Designing a nanobody against a ribonuclease P protein

A glutamine in a surface loop was the most distinctive residue of this site, ringed by polar and aromatic side chains of the starting nanobody. It belonged to the target, the ribonuclease P protein component from Chloroflexota. All structures and binding outcomes described here were computed rather than measured.

Target sequence: MEKKFRLRKSKDFLQFRSGRKTYSDQLLRILFRFNCTSFSRVGFSVGKNVGNAVTRNRIKRRLREIVVLSDLLSSFQGDLIIIAKPNSGKSSFDDIRNSLISLVKRI

Starting nanobody: QVQLQESGGGLVQPGGSLRLSCAASGSLLSIDSVGWYRQPPGKQREWVATISRSGRTLYADSVKGRFAISRDNAKNTVYLQMNDLKPEDTAVYYCNAYENDEESWGQGTQVTVSS

Backbone model:
């Protein structure tokens, strides 16, 4: 996934302090905010509460893969942060994918 | 905030089945997802299953193939069908729900699987 479609820096995440929509299920939380660019962007937040470093890296990689394979950025116009909850560390790829797709449909 | 009430817990022999119910005070159509958690004796609460508003289901690996979550929108109730129960399934079972980002919990129902 090209870097221009990524929210990676601290200032990118700080924009979500206001004007955001939030949706959750038992595996993930998403934050959505309208942006002024011509394309959508996505950021990932996988904290220590999800598991050890191996688990956190696996979950982040799976989330990135789901975004690409599902063409998720074409489903909305704006900036999206995907936040992993602890249960996602114990879940299959397909369950994480189904959670994310269901949440994005709420935008 | 939606109110949730679990029922259907009880004592069952290994290999047996139970169906838990989670009744919501309002319409399930306004609730984005409903999940089941369980807390085994002396252990931390753990996620079991989730059903989304659209009916898509998610399961923890430890219960796949044995448990089934379902919903009845007309009765505003979510069910957890538990089959092939094992002693390690003994726990207090809680339902929870998300409405957007707001989380609600029931008070729990005891399931005991004893040989």
């Amino acid at each position: 996934m090209e870097k221009k479609f990524r929210l990676r820096k601290s200032k990118d995440f700080l924009q979500f302090r206001s004007g955001r929509k939030t949706y959750s299920d038992q595996l993930l939380r998403i934050l959505f905010r309208f942006n002024c660019t011509s394309f959508s962007r996505v950021g990932f937040s996988v904290g220590k509460n999800v598991g050890n470093a191996v688990t956190r890296n696996r979950i982040k990689r799976r989330l990135r893969e789901i975004v690409v394979l599902s063409d998720l950025l074409s489903s909305f116009q704006g900036d999206l942060i995907i936040i992993a909850k602890p249960n996602s560390g114990k879940s299959s790829f397909d369950d994480i994918r189904n959670s994310l797709i269901s949440l994005v449909k709420r935008i | 905030q939606v109110q949730l009430q679990e029922s259907g817990g009880g004592l069952v022999q290994p290999g047996g089945s139970l169906r838990l119910s989670c009744a919501a005070s309002g319409s399930l159509l306004s609730i984005d997802s409903v999940g089941w958690y369980r807390q085994p004796p002396g252990k931390q609460r753990e996620w079991v299953a989730t059903i989304s508003r659209s009916g898509r289901t998610l399961y923890a690996d430890s219960v796949k193939g044995r448990f089934a979550i379902s919903r009845d929108n007309a009765k505003n109730t979510v069910y957890l069908q538990m089959n092939d129960l094992k002693p390690e399934d003994t726990a207090v079972y809680y339902c929870n729900a998300y409405e957007n980002d707001e989380e609600s919990w029931g008070q729990g129902t005891q399931v005991t699987v004893s040989s």

Residues were numbered sequentially along each chain, not by an antibody scheme. The glutamine, Q26, lay between D25 and L27 of the target, near a strand carrying S24 and a helix bearing D95, N98, S99, S102 and R106. Each round was compared with the baseline, the best design so far.

The first round made the replacement R56→T in the binder's CDR2, where arginine had packed against target N98. In simulations of the complex, the variant was predicted to bind more favorably than the starting design and became the baseline. Threonine packed against the same asparagine, so the contacts did not explain the gain.

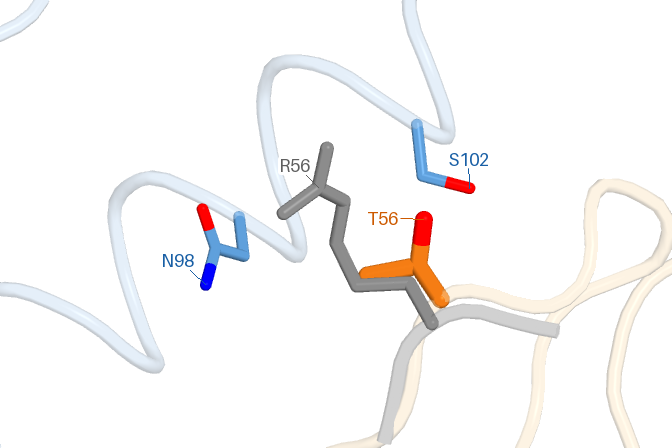
R56→T beside target N98 and S102, with the old side chain gray, the new one orange and target residues blue. Throughout, dashed lines are the polar contacts of just the one model drawn; a bond that most other predictions lack is treated as absent in the text.

Round 2 tried T50→L in CDR2, at a threonine that touched and hydrogen-bonded to target Q26. After this replacement the binder was expected to bind far more loosely, and the variant was dropped. No reliable pose emerged. Leucine is larger and lacks a hydroxyl, so it probably crowded the glutamine while depriving it of a polar partner.

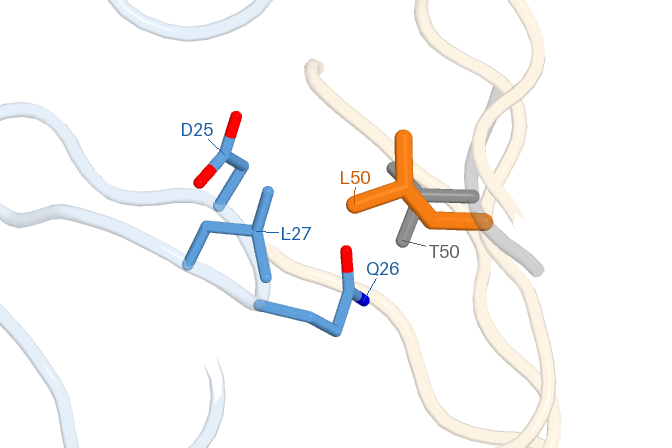
T50→L with target D25, Q26 and L27.

Round 3 introduced S33→G in CDR1. The serine had rested on target D25 and hydrogen-bonded to Q26. Next to the baseline, the variant was predicted to bind worse and was set aside. Glycine reached Q26 through its backbone but left D25. Binder Y59 gained a backbone hydrogen bond to target D95, while binder N100 lost its backbone pairing with target S24. Lost packing and a floppier loop may have been responsible.

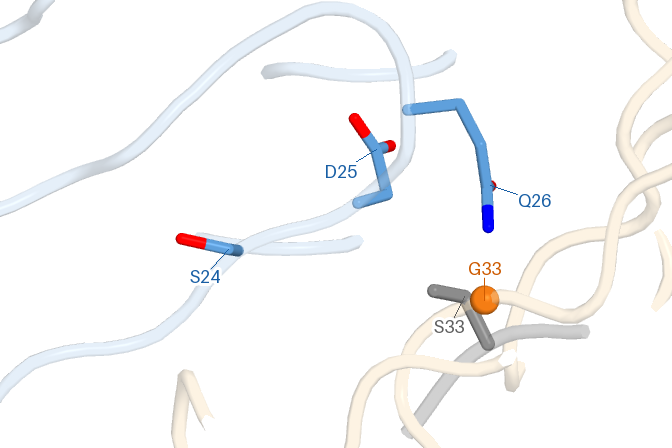
S33→G with target S24, D25 and Q26.

Round 4 combined T56→H, at the contact with target N98, and N96→Q, at a CDR3 asparagine hydrogen-bonded to target Q26. The binder's predicted grip was greatly loosened, and neither was kept. The complex could not be modelled confidently. A longer amide may have overshot Q26, but the histidine could equally have been at fault.

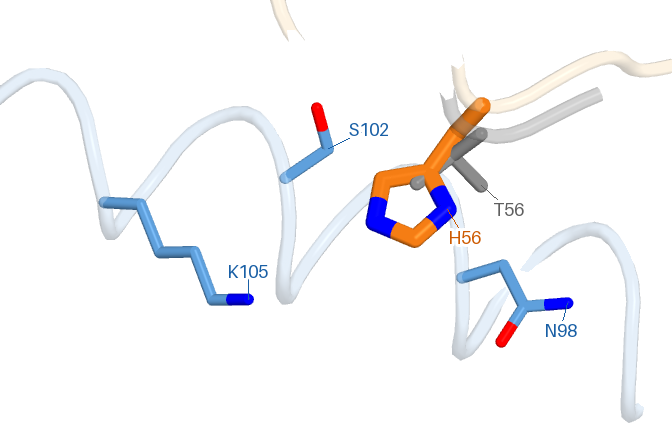
T56→H with target N98, S102 and K105.

Round 5 paired T57→S with L58→A in CDR2. The threonine had no steady contact, whereas the leucine lay against target L27, D95, N98 and S99. Relative to the baseline, the pair made the predicted interaction stronger, and both were carried forward. Serine grazed D95, alanine packed only on D95, and binder D101 stopped packing on target R29. The reduced contact did not account for the improvement, and neither replacement could be credited alone.

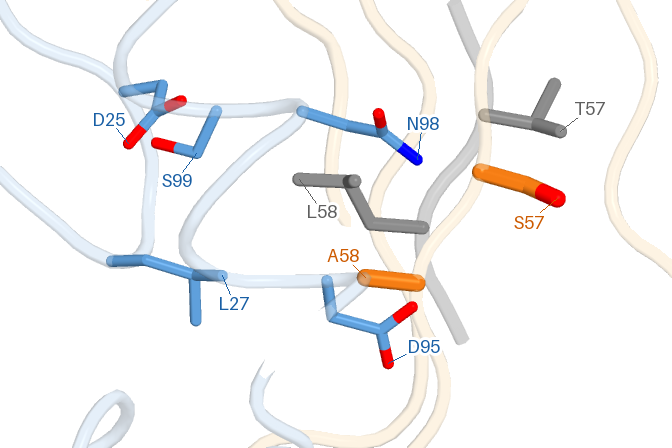
L58→A and T57→S with target L27, D95, N98 and S99.

Round 6 made V34→N in CDR1 and R53→W in CDR2. The valine had brushed target Q26, and the arginine sat near the like charge of target R106. The variant was expected to be less able to bind, so the baseline stood. Asparagine still only brushed Q26. Tryptophan packed on target K105 and R106 and hydrogen-bonded to the S102 backbone, and binder S54 also bonded to S102. However, binder N100 lost its contacts with target Y23 and R106. That loss, or a polar residue at the normally inward-facing position 34, may have outweighed the gains.

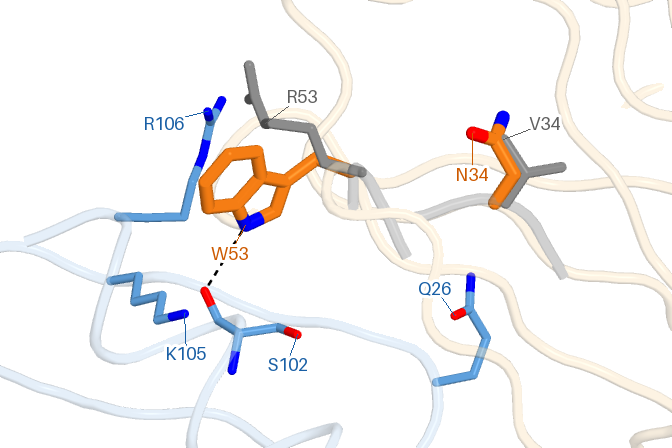
R53→W and V34→N with target Q26, S102, K105 and R106.

Round 7 joined S57→T with Y98→F. The serine had grazed target D95, while the CDR3 tyrosine lay across target S24, D25 and Q26 and hydrogen-bonded to K85. In simulations, the variant was predicted to bind far less favorably and was discarded. It had no dependable pose, and this round could not separate the added methyl group from the missing hydroxyl.

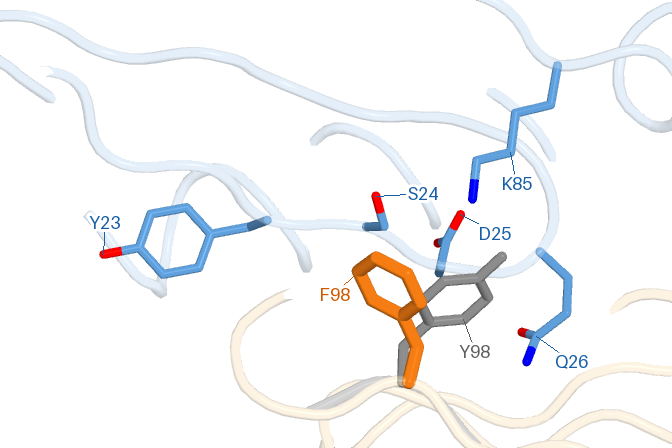
Y98→F laid onto the earlier design's pose, with target S24, D25, Q26 and K85.

Round 8 tested S52→F in CDR2, where serine made only glancing contact with target S102. Afterwards the binder was expected to bind much more tightly, and this became the baseline. The ring packed against target D25, L27, N98, S99 and S102. Binder R53 gained a backbone hydrogen bond to S102, although binder N100 left target Y23. Phenylalanine apparently filled a hollow between the target's loop and helix, covering some surface that binder L58 had once touched.

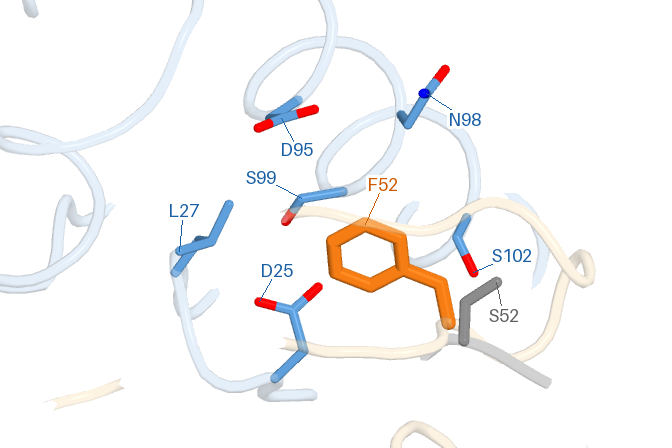
S52→F with target D25, L27, N98, S99 and S102.

Round 9 made Y98→F alone, again at the tyrosine spanning target S24 to Q26 and bonded to K85. Next to the baseline, the variant was predicted to bind about equally well, and tyrosine stayed. The packing survived without the K85 bond, suggesting that the ring mattered more than its hydroxyl. This cast suspicion on S57→T or the combination in round 7, though F52 might now have been cushioning the loss.

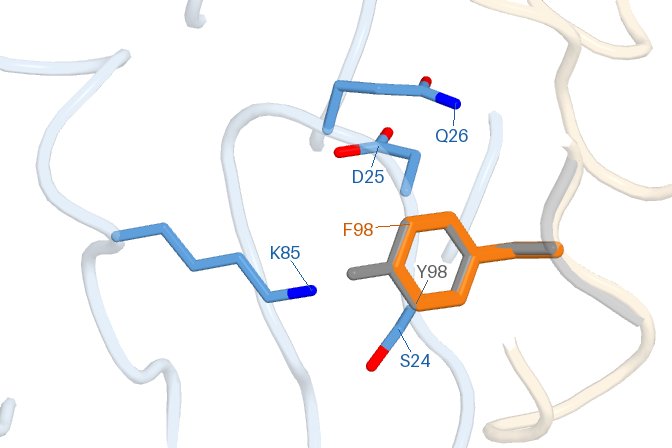
Y98→F with target S24, D25, Q26 and K85.

Round 10 put Y98→R at the same contact with the target loop and K85. The modelled grip was loosened drastically, and the replacement was rejected. No trustworthy pose was found. Arginine probably lacked the ring's broad packing face and brought positive charge near target K85 and R29.

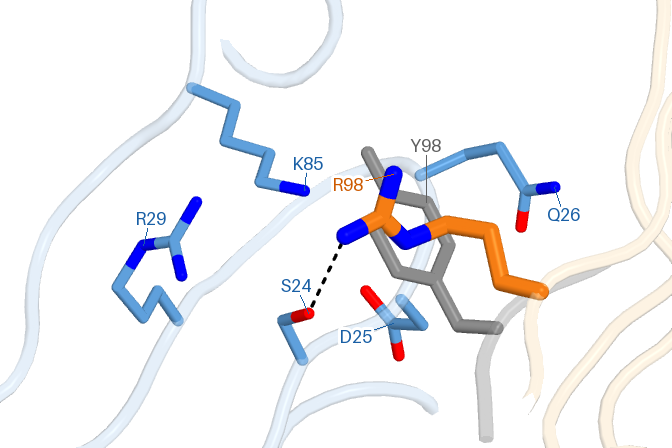
Y98→R with target S24, D25, Q26, R29 and K85.

Round 11 combined F52→V, in the hollow between the target's loop and helix, with Y98→A, over target S24 to Q26. Relative to the baseline, the predicted interaction became far weaker, and both rings were retained. The model gave no convincing arrangement. Shrinking both side chains presumably removed too much packing, in unknown shares.

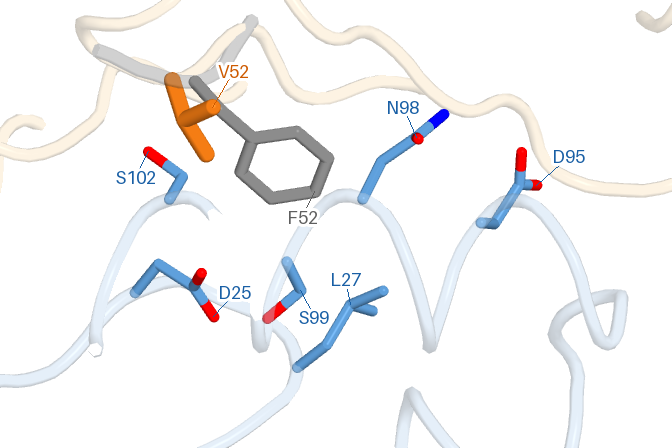
F52→V laid onto the earlier design's pose, with target D25, L27, N98, S99 and S102.

Round 12 tried F52→Q, replacing the ring that met target D25, L27 and the helix. The variant was expected to be much less able to bind and was not kept. Glutamine hydrogen-bonded to D25 but lost the packing. Binder R53 lost its bond to target S102 and its packing on R106, while binder N100 regained target Y23. A polar link seemed a poor substitute for filling the hollow.

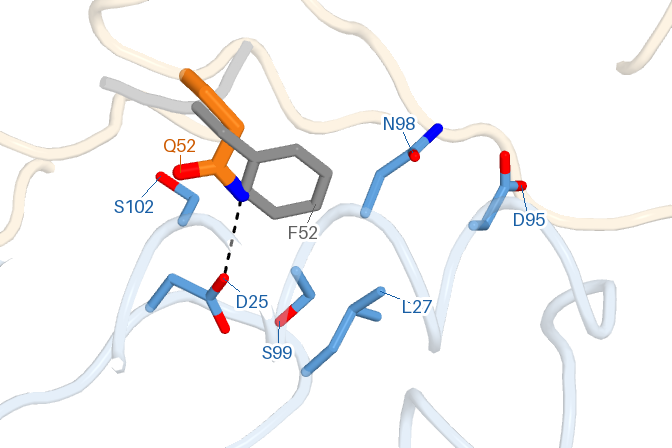
F52→Q with target D25, L27, N98, S99 and S102.

Round 13 made F52→Y in the same hollow. In simulations, this variant was predicted to bind less favorably, and phenylalanine remained. Tyrosine kept most of the packing and hydrogen-bonded to the backbone of target D95, but it lost L27, and binder R53 lost its bond to target S102. Accommodating the hydroxyl probably shifted the ring.

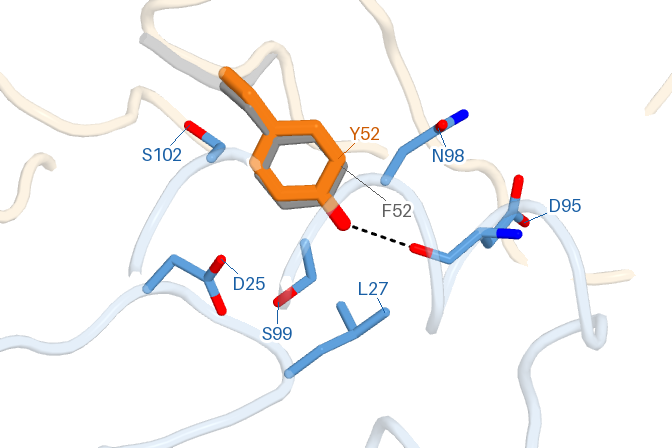
F52→Y with target D25, L27, D95, N98, S99 and S102.

Round 14 tested R53→I. The arginine packed on target R106 despite their shared charge, and its backbone bonded to S102. After the replacement the binder was expected to bind more loosely, so the variant was dropped. Isoleucine scarcely reached S102. The lost contacts were apparently worth more than any relief from repulsion.

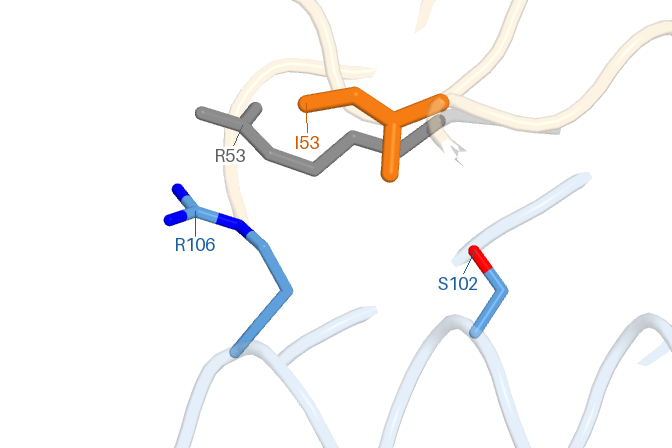
R53→I with target S102 and R106.

Round 15 introduced G35→E in CDR1, at a glycine lightly touching target Q26. Next to the baseline, the variant was predicted to bind far worse and was discarded. Its pose was uncertain. There was probably no room for a side chain beside the glutamine, particularly a charged one.

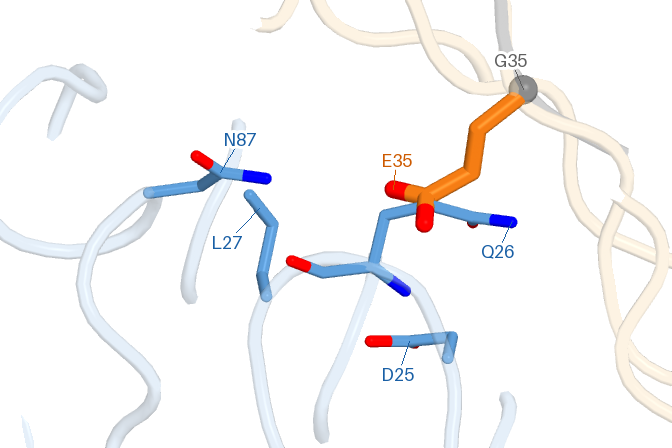
G35→E laid onto the earlier design's pose, with target D25, Q26, L27 and N87.

Round 16 made Y59→R in CDR2, where the backbone hydrogen-bonded to target D95. The predicted grip stayed much as it was, as did the baseline. Arginine kept that bond and added a salt bridge to D95, but binder K64 lost its own bridge there, and binder R53 lost its bond to target S102. One cation seemed simply to have displaced another.

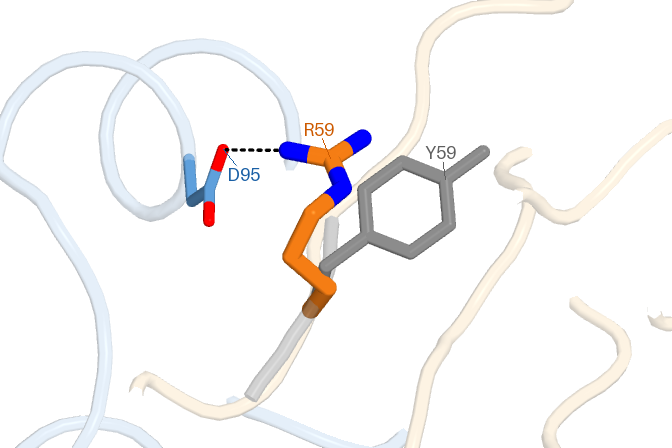
Y59→R with target D95.

Round 17 tried G35→I at the glycine bordering target Q26. Relative to the baseline, the predicted interaction was far weaker, and glycine stayed. No pose could be assigned with confidence. Since charged and nonpolar side chains fared alike, bulk was the likely problem.

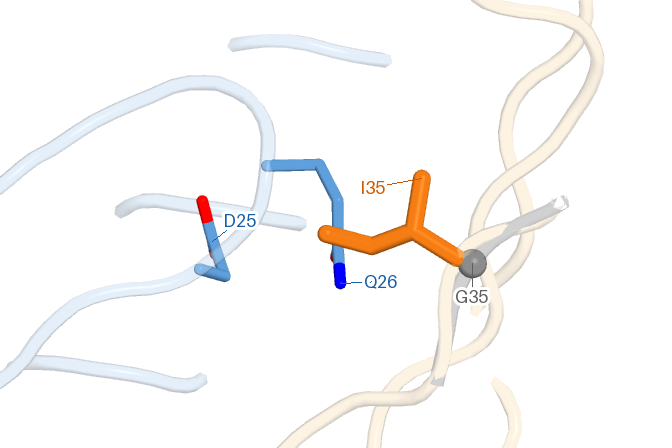
G35→I laid onto the earlier design's pose, with target D25 and Q26.

Round 18 placed F52→L at the ring wedged between the target's loop and helix. The variant was expected to be less able to bind and was set aside. Leucine reached only target D25 and N98, and binder R53 lost its S102 bond and R106 packing. Hydrophobicity alone seemed insufficient without the ring's size and flatness.

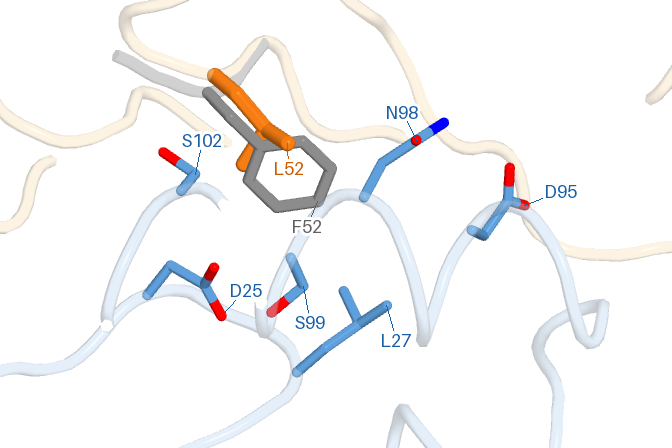
F52→L with target D25, L27, N98, S99 and S102.

Round 19 combined S33→Y, at the serine touching target D25 and Q26, with D101→L in CDR3. The aspartate had packed on target T22, hydrogen-bonded to S24 and formed a salt bridge with R29. In simulations, the variant was predicted to bind far less favorably, and neither replacement was kept. No reliable pose remained. Crowding near Q26, loss of the aspartate's polar bonds, or both could have been the cause.

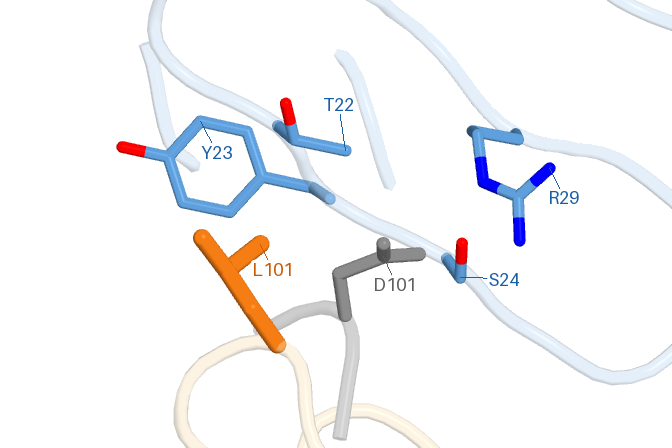
D101→L laid onto the earlier design's pose, with target T22, Y23, S24 and R29.

The best design was that of round 8, carrying S52→F, R56→T, T57→S and L58→A. It was predicted to bind far better than the starting nanobody, with a confidently modelled interface.

Final nanobody: QVQLQESGGGLVQPGGSLRLSCAASGSLLSIDSVGWYRQPPGKQREWVATIFRSGTSAYADSVKGRFAISRDNAKNTVYLQMNDLKPEDTAVYYCNAYENDEESWGQGTQVTVSS

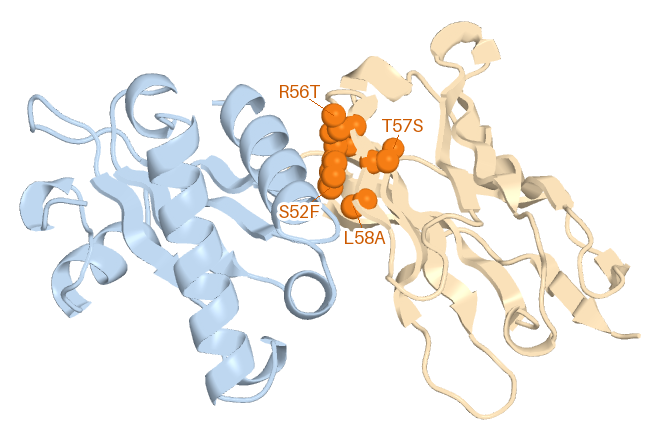
The final complex, with the target pale blue, the binder pale orange and side chains differing from the start as orange spheres.

Overall, the predictions favored a snug, partly polar enclosure for target Q26, with serine at binder position 33, threonine at 50 and no side chain at 35. Binder Y37, W47 and N96 completed it, though none was tested alone. The predictions also favored phenylalanine at 52 between the target's loop and helix, and an aromatic ring at 98, where the hydroxyl appeared optional on the final design. Threonine at 56 and the small serine and alanine pair at 57 and 58 were preferred, and arginine at 53 outdid isoleucine despite its charge. Salt bridges from binder D32, K64 and D101 to target R106, D95 and R29 lined the edges, but their separate worth was not established. The changes to avoid were added bulk around Q26, a smaller or more polar residue at 52, and arginine at 98.